The starting design is a small helical protein of 94 residues that lies against a BrnT family toxin from Rhodobium, the target. Its third helix makes most of the contacts and its fourth helix adds the rest. Every statement about structure or binding here comes from a computer model; nothing was measured at the bench.

Target sequence: MRFLESQEFPEFEWNERKSESNLEKHGFDFDDAISVFEQPHLVDPCDFPDEERLLAIGLLEGVEIAVIYTIRNQNCRVISARRARKNERRAYHQAIRWLEGEGQDRLGTGQKPDR
Starting binder sequence: SPKGLIEKELNKPVNSPEEAQAVLDELKALVDKLQEEEEDENIKLMLSQFDDELNIAQFSFEQRTKSMSPAEALKLGRKLIQFLSEQFEKLANQ

On binder helix 3, Asp51, Asp52 and Glu53 form salt bridges with the target's Lys25, Arg53 and Arg85. Further along, Ile56 and Ser60 rest on the target's Phe48, and Arg64 pairs with its Glu51. On helix 4, Leu80 and Phe83 cover the target's Phe48 and Pro49, while Lys79 pairs with its Asp50. Each variant below is compared with the incumbent, the best design so far, which at first is this one.

Problem: Assume F83H were introduced on binder helix 4. Is binding to the target predicted to drop?

Solution: No, it's predicted to rise, and by a large margin. His83 still lies on the target's Phe48 and Pro49, as Phe83 did, so the local contact hardly explains the gain. The whole binder shifts, however: Asp32 gains a salt bridge with the target's Lys25, while Asp52 gives one up. The new placement may matter more than the new ring. F83H is kept in the incumbent.

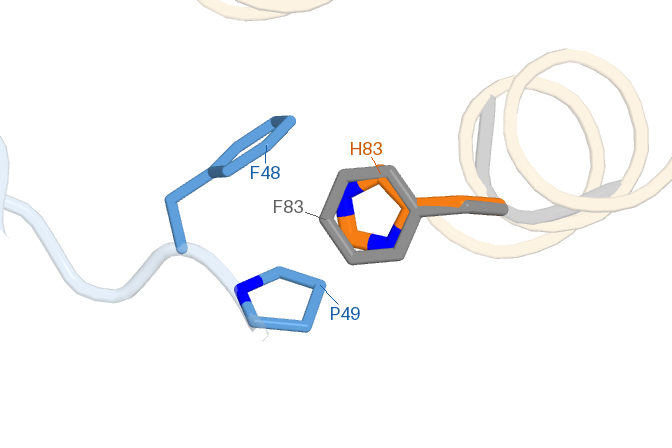
F83H with the old binder laid onto the new pose, old side chain gray, new one orange, and the target's Phe48 and Pro49 blue. Dashes in these pictures mark polar contacts in a single prediction; only those that persist from model to model count as bonds in the text.

Problem: Would you be able to tell me whether D51S, on helix 3, damages the interface between this binder and the target?

Solution: Yes, binding likely suffers. Asp51 forms a salt bridge with the target's Lys25, and Ser51 only grazes that lysine. Serine carries no charge, which probably accounts for the loss. The incumbent keeps Asp51.

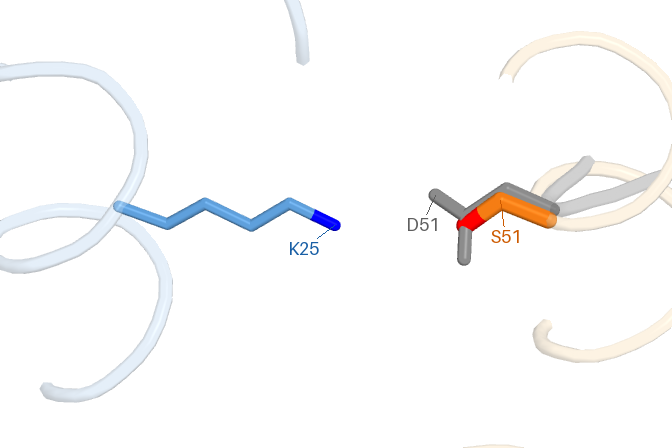
D51S beside the target's Lys25.

Problem: Which direction does binding move with R64L+H83L, one change on helix 3 and one on helix 4?

Solution: Downward, far downward by prediction. In the incumbent, Arg64 lightly touches the target's Asp50, and His83 covers Phe48 and Pro49. With both leucines, the model finds no placement it trusts, so there are no new contacts to compare. Losing a positive charge near acidic residues, losing an aromatic ring, or both could be to blame; the pair can't say which. Neither change is kept.

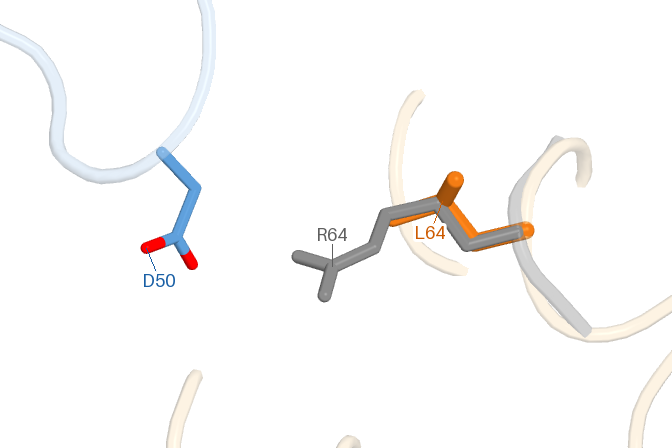
R64L, from the paired variant, laid onto the earlier design's pose near the target's Asp50.

Problem: Assume D52H+F59M were introduced, both on helix 3. Is binding to the target predicted to drop?

Solution: Yes, predicted to drop sharply. Asp52 touches the target's Ile68 and forms salt bridges with Arg82 and Arg85. Phe59 lies against Arg53, Thr70, Arg77 and Ile79. The double variant yields no dependable pose. Removing the negative charge of Asp52 is a plausible cause, but F59M came with it, so the blame stays shared. The incumbent is unchanged.

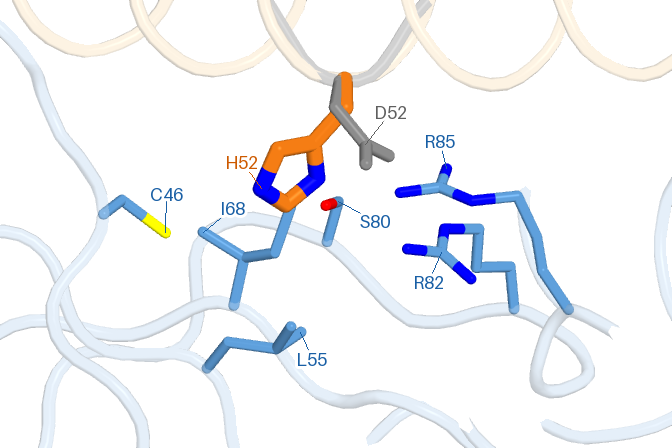
D52H, from the paired variant, laid onto the earlier design's pose among the target's Ile68, Arg82 and Arg85.

Problem: Would you be able to tell me whether E62V, on helix 3, damages the interface between this binder and the target?

Solution: Yes, binding likely suffers, and badly. Glu62 only brushes the target's Asn15, and Val62 has no lasting contact at all. Valine can't offer the polar, charged group of glutamate, yet so light a touch doesn't explain so large a fall. Asn55 even gains a hydrogen bond to the target's Lys18. Glu62 stays.

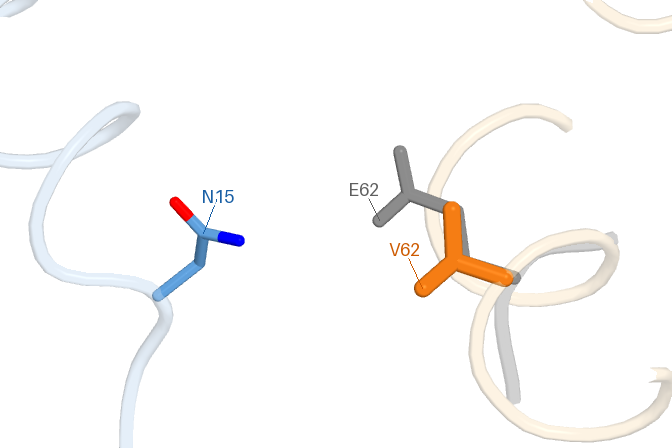
E62V near the target's Asn15.

Problem: Which direction does binding move with D52Y, a single change on helix 3?

Solution: Downward, again by a large predicted margin. Asp52 pairs with the target's Arg82 and Arg85 and touches Ile68. With Tyr52 the model can't settle the binder with confidence, so its new contacts are unknown. Tyrosine is bulky and has no negative charge to offer two arginines, which fits the result. Asp52 remains.

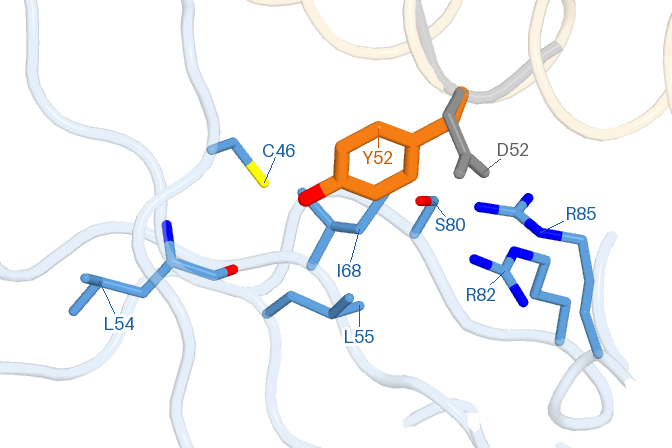
D52Y laid onto the earlier design's pose among the target's Ile68, Arg82 and Arg85.

Problem: Assume I56M were introduced in the middle of helix 3. Is binding to the target predicted to drop?

Solution: No, it's predicted to rise. Met56 meets the same target residues as Ile56 did: Phe48, Arg53 and Ile68. The one recorded gain is nearby, where Ser60 now rests on Phe48. Methionine keeps the surface nonpolar while being more flexible, which may help it fit. I56M joins F83H in the incumbent.

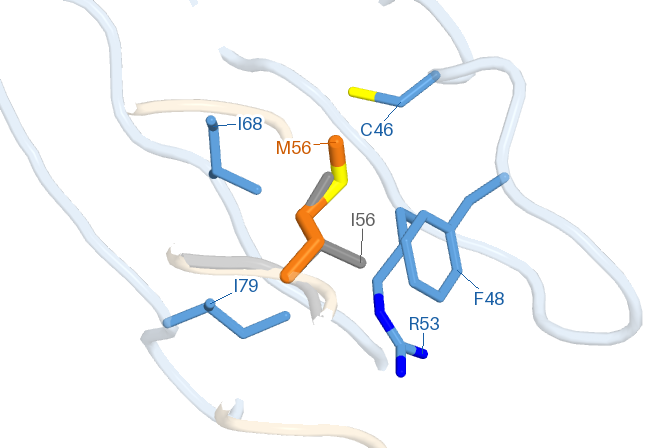
I56M against the target's Phe48, Arg53 and Ile68.

Problem: Would you be able to tell me whether F59W+Q63M, both on helix 3, damages the interface between this binder and the target?

Solution: Yes, binding likely suffers greatly. Trp59 still covers the target's Thr70, Arg77 and Ile79, but trades Arg53 for Arg72. Met63 loses the hydrogen bond that Gln63 made to Arg72, as a nonpolar side chain would. Met56 also leaves Ile68, and Ser60 loses its contacts with Phe48 and Glu51. The two changes can't be separated, and neither is carried on.

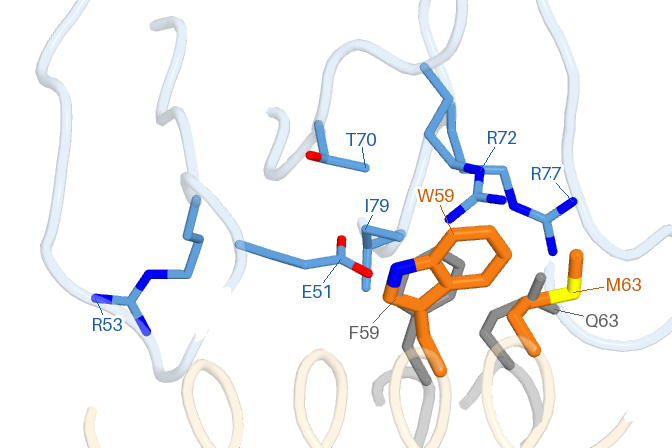
F59W+Q63M around the target's Arg53, Arg72, Arg77 and Ile79.

Problem: Which direction does binding move with K28D, on helix 2?

Solution: Downward, and steeply in the model. This is surprising from charge alone: Lys28 sits near the target's Lys25, like against like, whereas Asp28 forms a salt bridge with Lys18. But contacts on helix 3 are lost, with Met56 leaving Ile68, Phe59 leaving Arg53 and Ser60 leaving Phe48. Perhaps the new pairing costs more there than it brings. Lys28 stays.

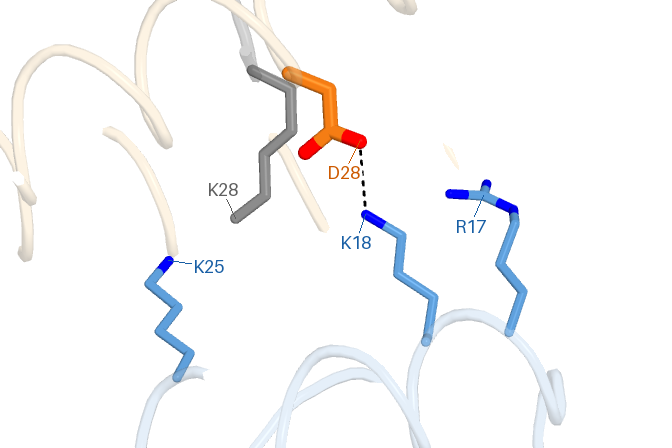
K28D near the target's Lys18 and Lys25.

Problem: Assume F59D+Q63N were introduced on helix 3. Is binding to the target predicted to drop?

Solution: No, it's predicted to rise. Phe59 lay on the target's Arg53, Thr70, Arg77 and Ile79; Asp59 forms salt bridges with Arg53 and Arg77 and still touches Ile79. Asn63 gives up the hydrogen bond to Arg72 and rests on Arg77. A negative charge among arginines is a likely benefit, though the pair leaves the credit undivided. Both changes enter the incumbent, alongside F83H and I56M.

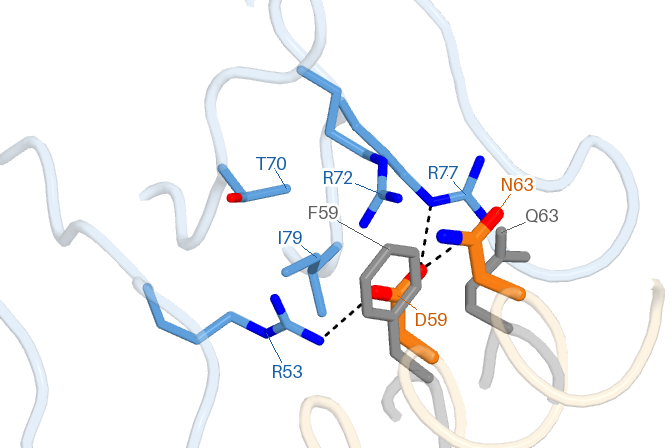
F59D+Q63N among the target's Arg53, Arg72, Arg77 and Ile79.

Problem: Would you be able to tell me whether E53M, on helix 3, damages the interface between this binder and the target?

Solution: No, binding likely holds. Glu53 makes only faint contact with the target's Asp47 and Phe48, and Met53 makes equally faint contact with Phe48. With so little at stake, a flat result is reasonable, even though His83 loses its hold on Phe48. The incumbent keeps Glu53.

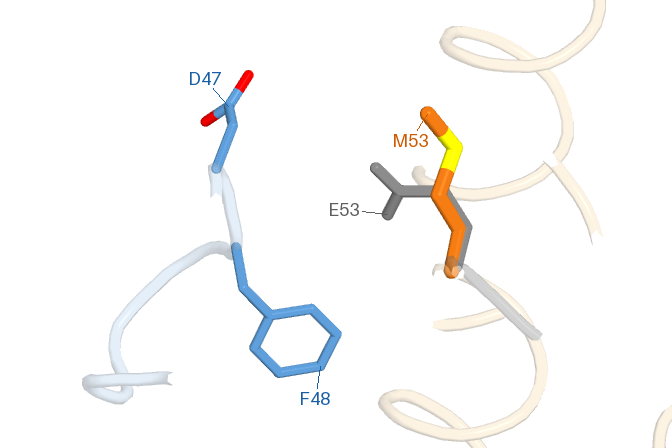
E53M near the target's Asp47 and Phe48.

Problem: Which direction does binding move with E62D, on helix 3?

Solution: Downward, by prediction. Glu62 now has a hydrogen bond to the target's Asn15, and Asp62 has no steady contact. The charge is the same but the side chain is shorter, so reach is the likely problem. Asn55 also loses its hydrogen bond to Lys18. Glu62 stays.

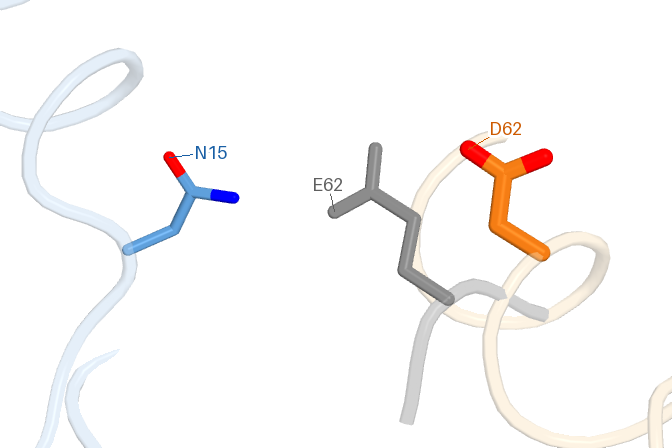
E62D near the target's Asn15.

Problem: Assume D52Y were introduced again, this time into the newer incumbent. Is binding to the target predicted to drop?

Solution: Yes, predicted to drop by a wide margin. Here the pose is clear enough to read: Tyr52 still touches the target's Ile68, but the salt bridges to Arg82 and Arg85 are gone. Losing the negative charge is the natural suspect, and a new hydrogen bond from Asn55 to Ser80 doesn't make up for it. Asp52 holds its place.

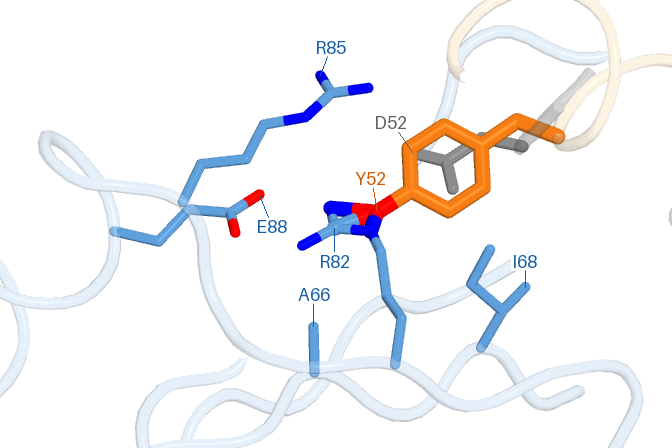
D52Y in the newer design, beside the target's Ile68, Arg82 and Arg85.

Problem: Would you be able to tell me whether N63S, on helix 3, damages the interface between this binder and the target?

Solution: No, binding likely holds. Asn63 lies on the target's Arg77, while Ser63 forms a hydrogen bond to Arg72 instead. Both side chains are small and polar, so one modest contact seems to replace another. With no clear gain, Asn63 is retained.

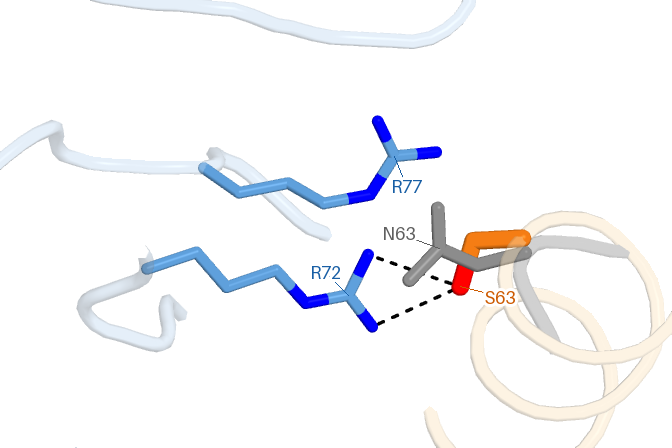
N63S near the target's Arg72 and Arg77.

Problem: Which direction does binding move with D59N+E62D, both on helix 3?

Solution: Downward, and far. Asn59 swaps salt bridges with the target's Arg53 and Arg77 for a hydrogen bond to Arg53, and Asp62 again loses Asn15. E62D alone gave a smaller predicted drop, so D59N probably adds harm of its own, in keeping with its lost charge. The incumbent is untouched.

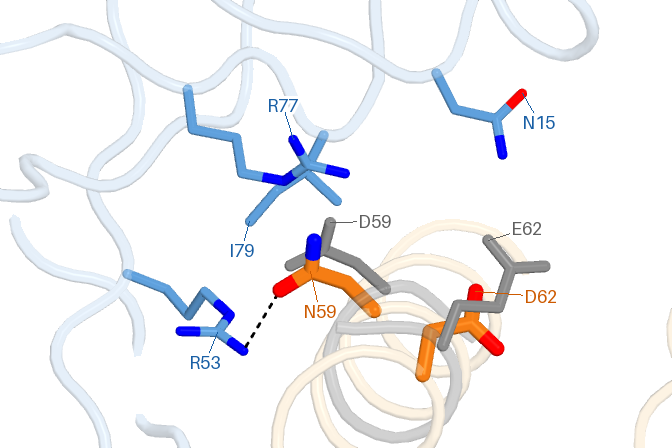
D59N+E62D near the target's Asn15, Arg53, Arg77 and Ile79.

Problem: Assume N55D+D59Y were introduced on helix 3. Is binding to the target predicted to drop?

Solution: Yes, predicted to drop heavily. Asn55 has a hydrogen bond to the target's Lys18 and touches Ser80; Asp55 merely skims Lys18 and Lys25. Tyr59 keeps a hydrogen bond to Arg77 but loses the salt bridges to Arg53 and Arg77. The missing charge at 59 may contribute, but this pair alone doesn't divide the blame. Neither change is adopted.

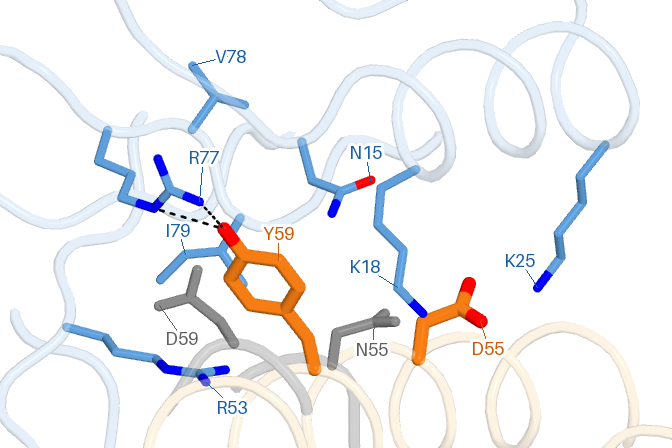
N55D+D59Y around the target's Lys18, Lys25, Arg53 and Arg77.

Problem: Would you be able to tell me whether H83F, which restores the original residue on helix 4, damages the interface between this binder and the target?

Solution: No, binding likely holds. Phe83 covers the target's Phe48 and Pro49 just as His83 does; only Gln58's packing against Lys18 is lost. Either aromatic ring seems to serve here, so the early gain with F83H probably wasn't due to histidine's own contacts. The incumbent keeps His83.

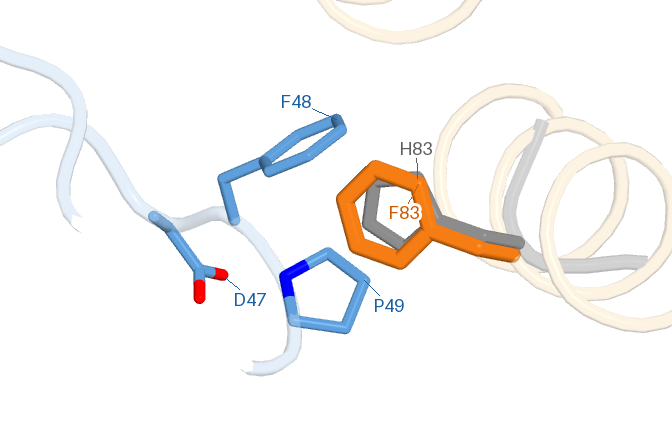
H83F against the target's Phe48 and Pro49.

Problem: Which direction does binding move with Q49M, near the start of helix 3?

Solution: Nowhere; it stays flat in the model. Gln49 and Met49 both make only slight contact with the target's Arg85, so swapping a polar side chain for a nonpolar one changes little. Gln49 remains.

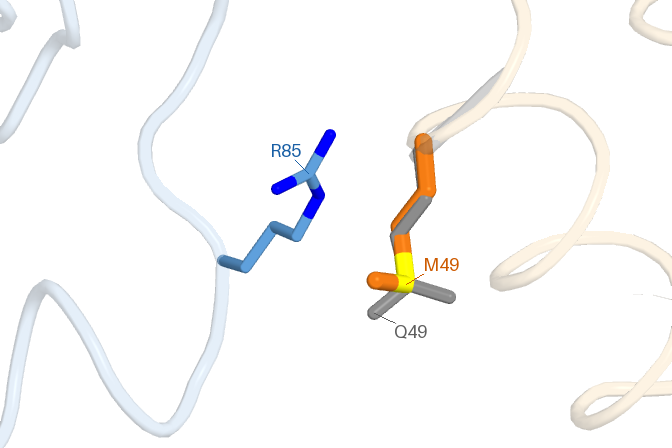
Q49M near the target's Arg85.

Problem: Assume D59Y were introduced by itself. Is binding to the target predicted to drop?

Solution: Yes, predicted to drop, though less than when N55D came with it. Tyr59 lies on the target's Thr70, Arg77 and Ile79, but the salt bridges to Arg53 and Arg77 disappear. An uncharged ring seems a poor trade for aspartate here. The comparison also suggests that N55D does harm of its own. Asp59 stays.

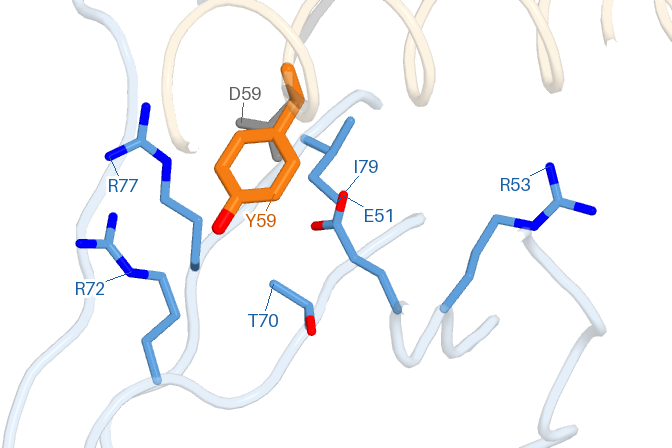
D59Y among the target's Arg53, Thr70, Arg77 and Ile79.

The best design overall is therefore the one carrying F83H+I56M+F59D+Q63N, predicted to bind far better than the start.

Final binder sequence: SPKGLIEKELNKPVNSPEEAQAVLDELKALVDKLQEEEEDENIKLMLSQFDDELNMAQDSFENRTKSMSPAEALKLGRKLIQHLSEQFEKLANQ

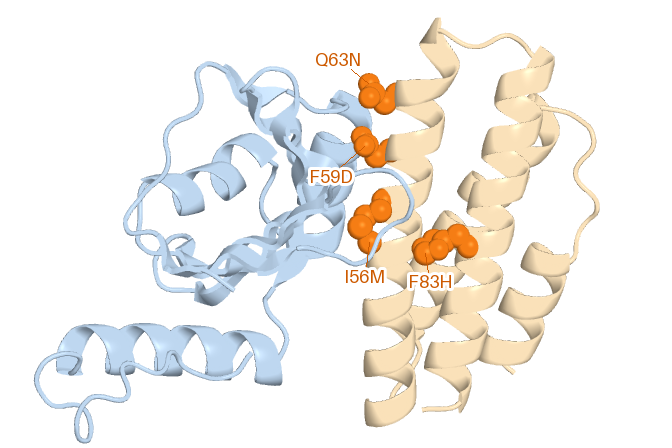
The whole final complex, target pale blue and binder pale orange, with the side chains that differ from the start as orange spheres.

Problem: What does this target want from a binder?

Solution: The predictions favor negative charge facing its lysines and arginines. Asp51 serves Lys25, Asp52 serves Arg82 and Arg85, and Asp59 serves Arg53 and Arg77. Tyrosine is predicted to cost binding at 52 and 59, as is serine at 51. Position 62 favors glutamate, whose length seems to matter, since both aspartate and valine fare worse.

Around Phe48, the predictions favor a flexible nonpolar side chain at 56, where methionine beats isoleucine, and an aromatic ring at 83, where histidine and phenylalanine come out level. Leucine at 83 was tried only together with R64L, so its own effect is unknown; keeping Arg64 near Asp50 and Glu51 is the cautious choice. Asn55, which bonds to Lys18, also looks worth keeping.

Positions 49 and 53 tolerate change, and 63 accepts asparagine or serine. Avoid giving up a charge that pairs with the target, and don't judge a swap by its new salt bridge alone: K28D gained one and is still predicted to bind far worse.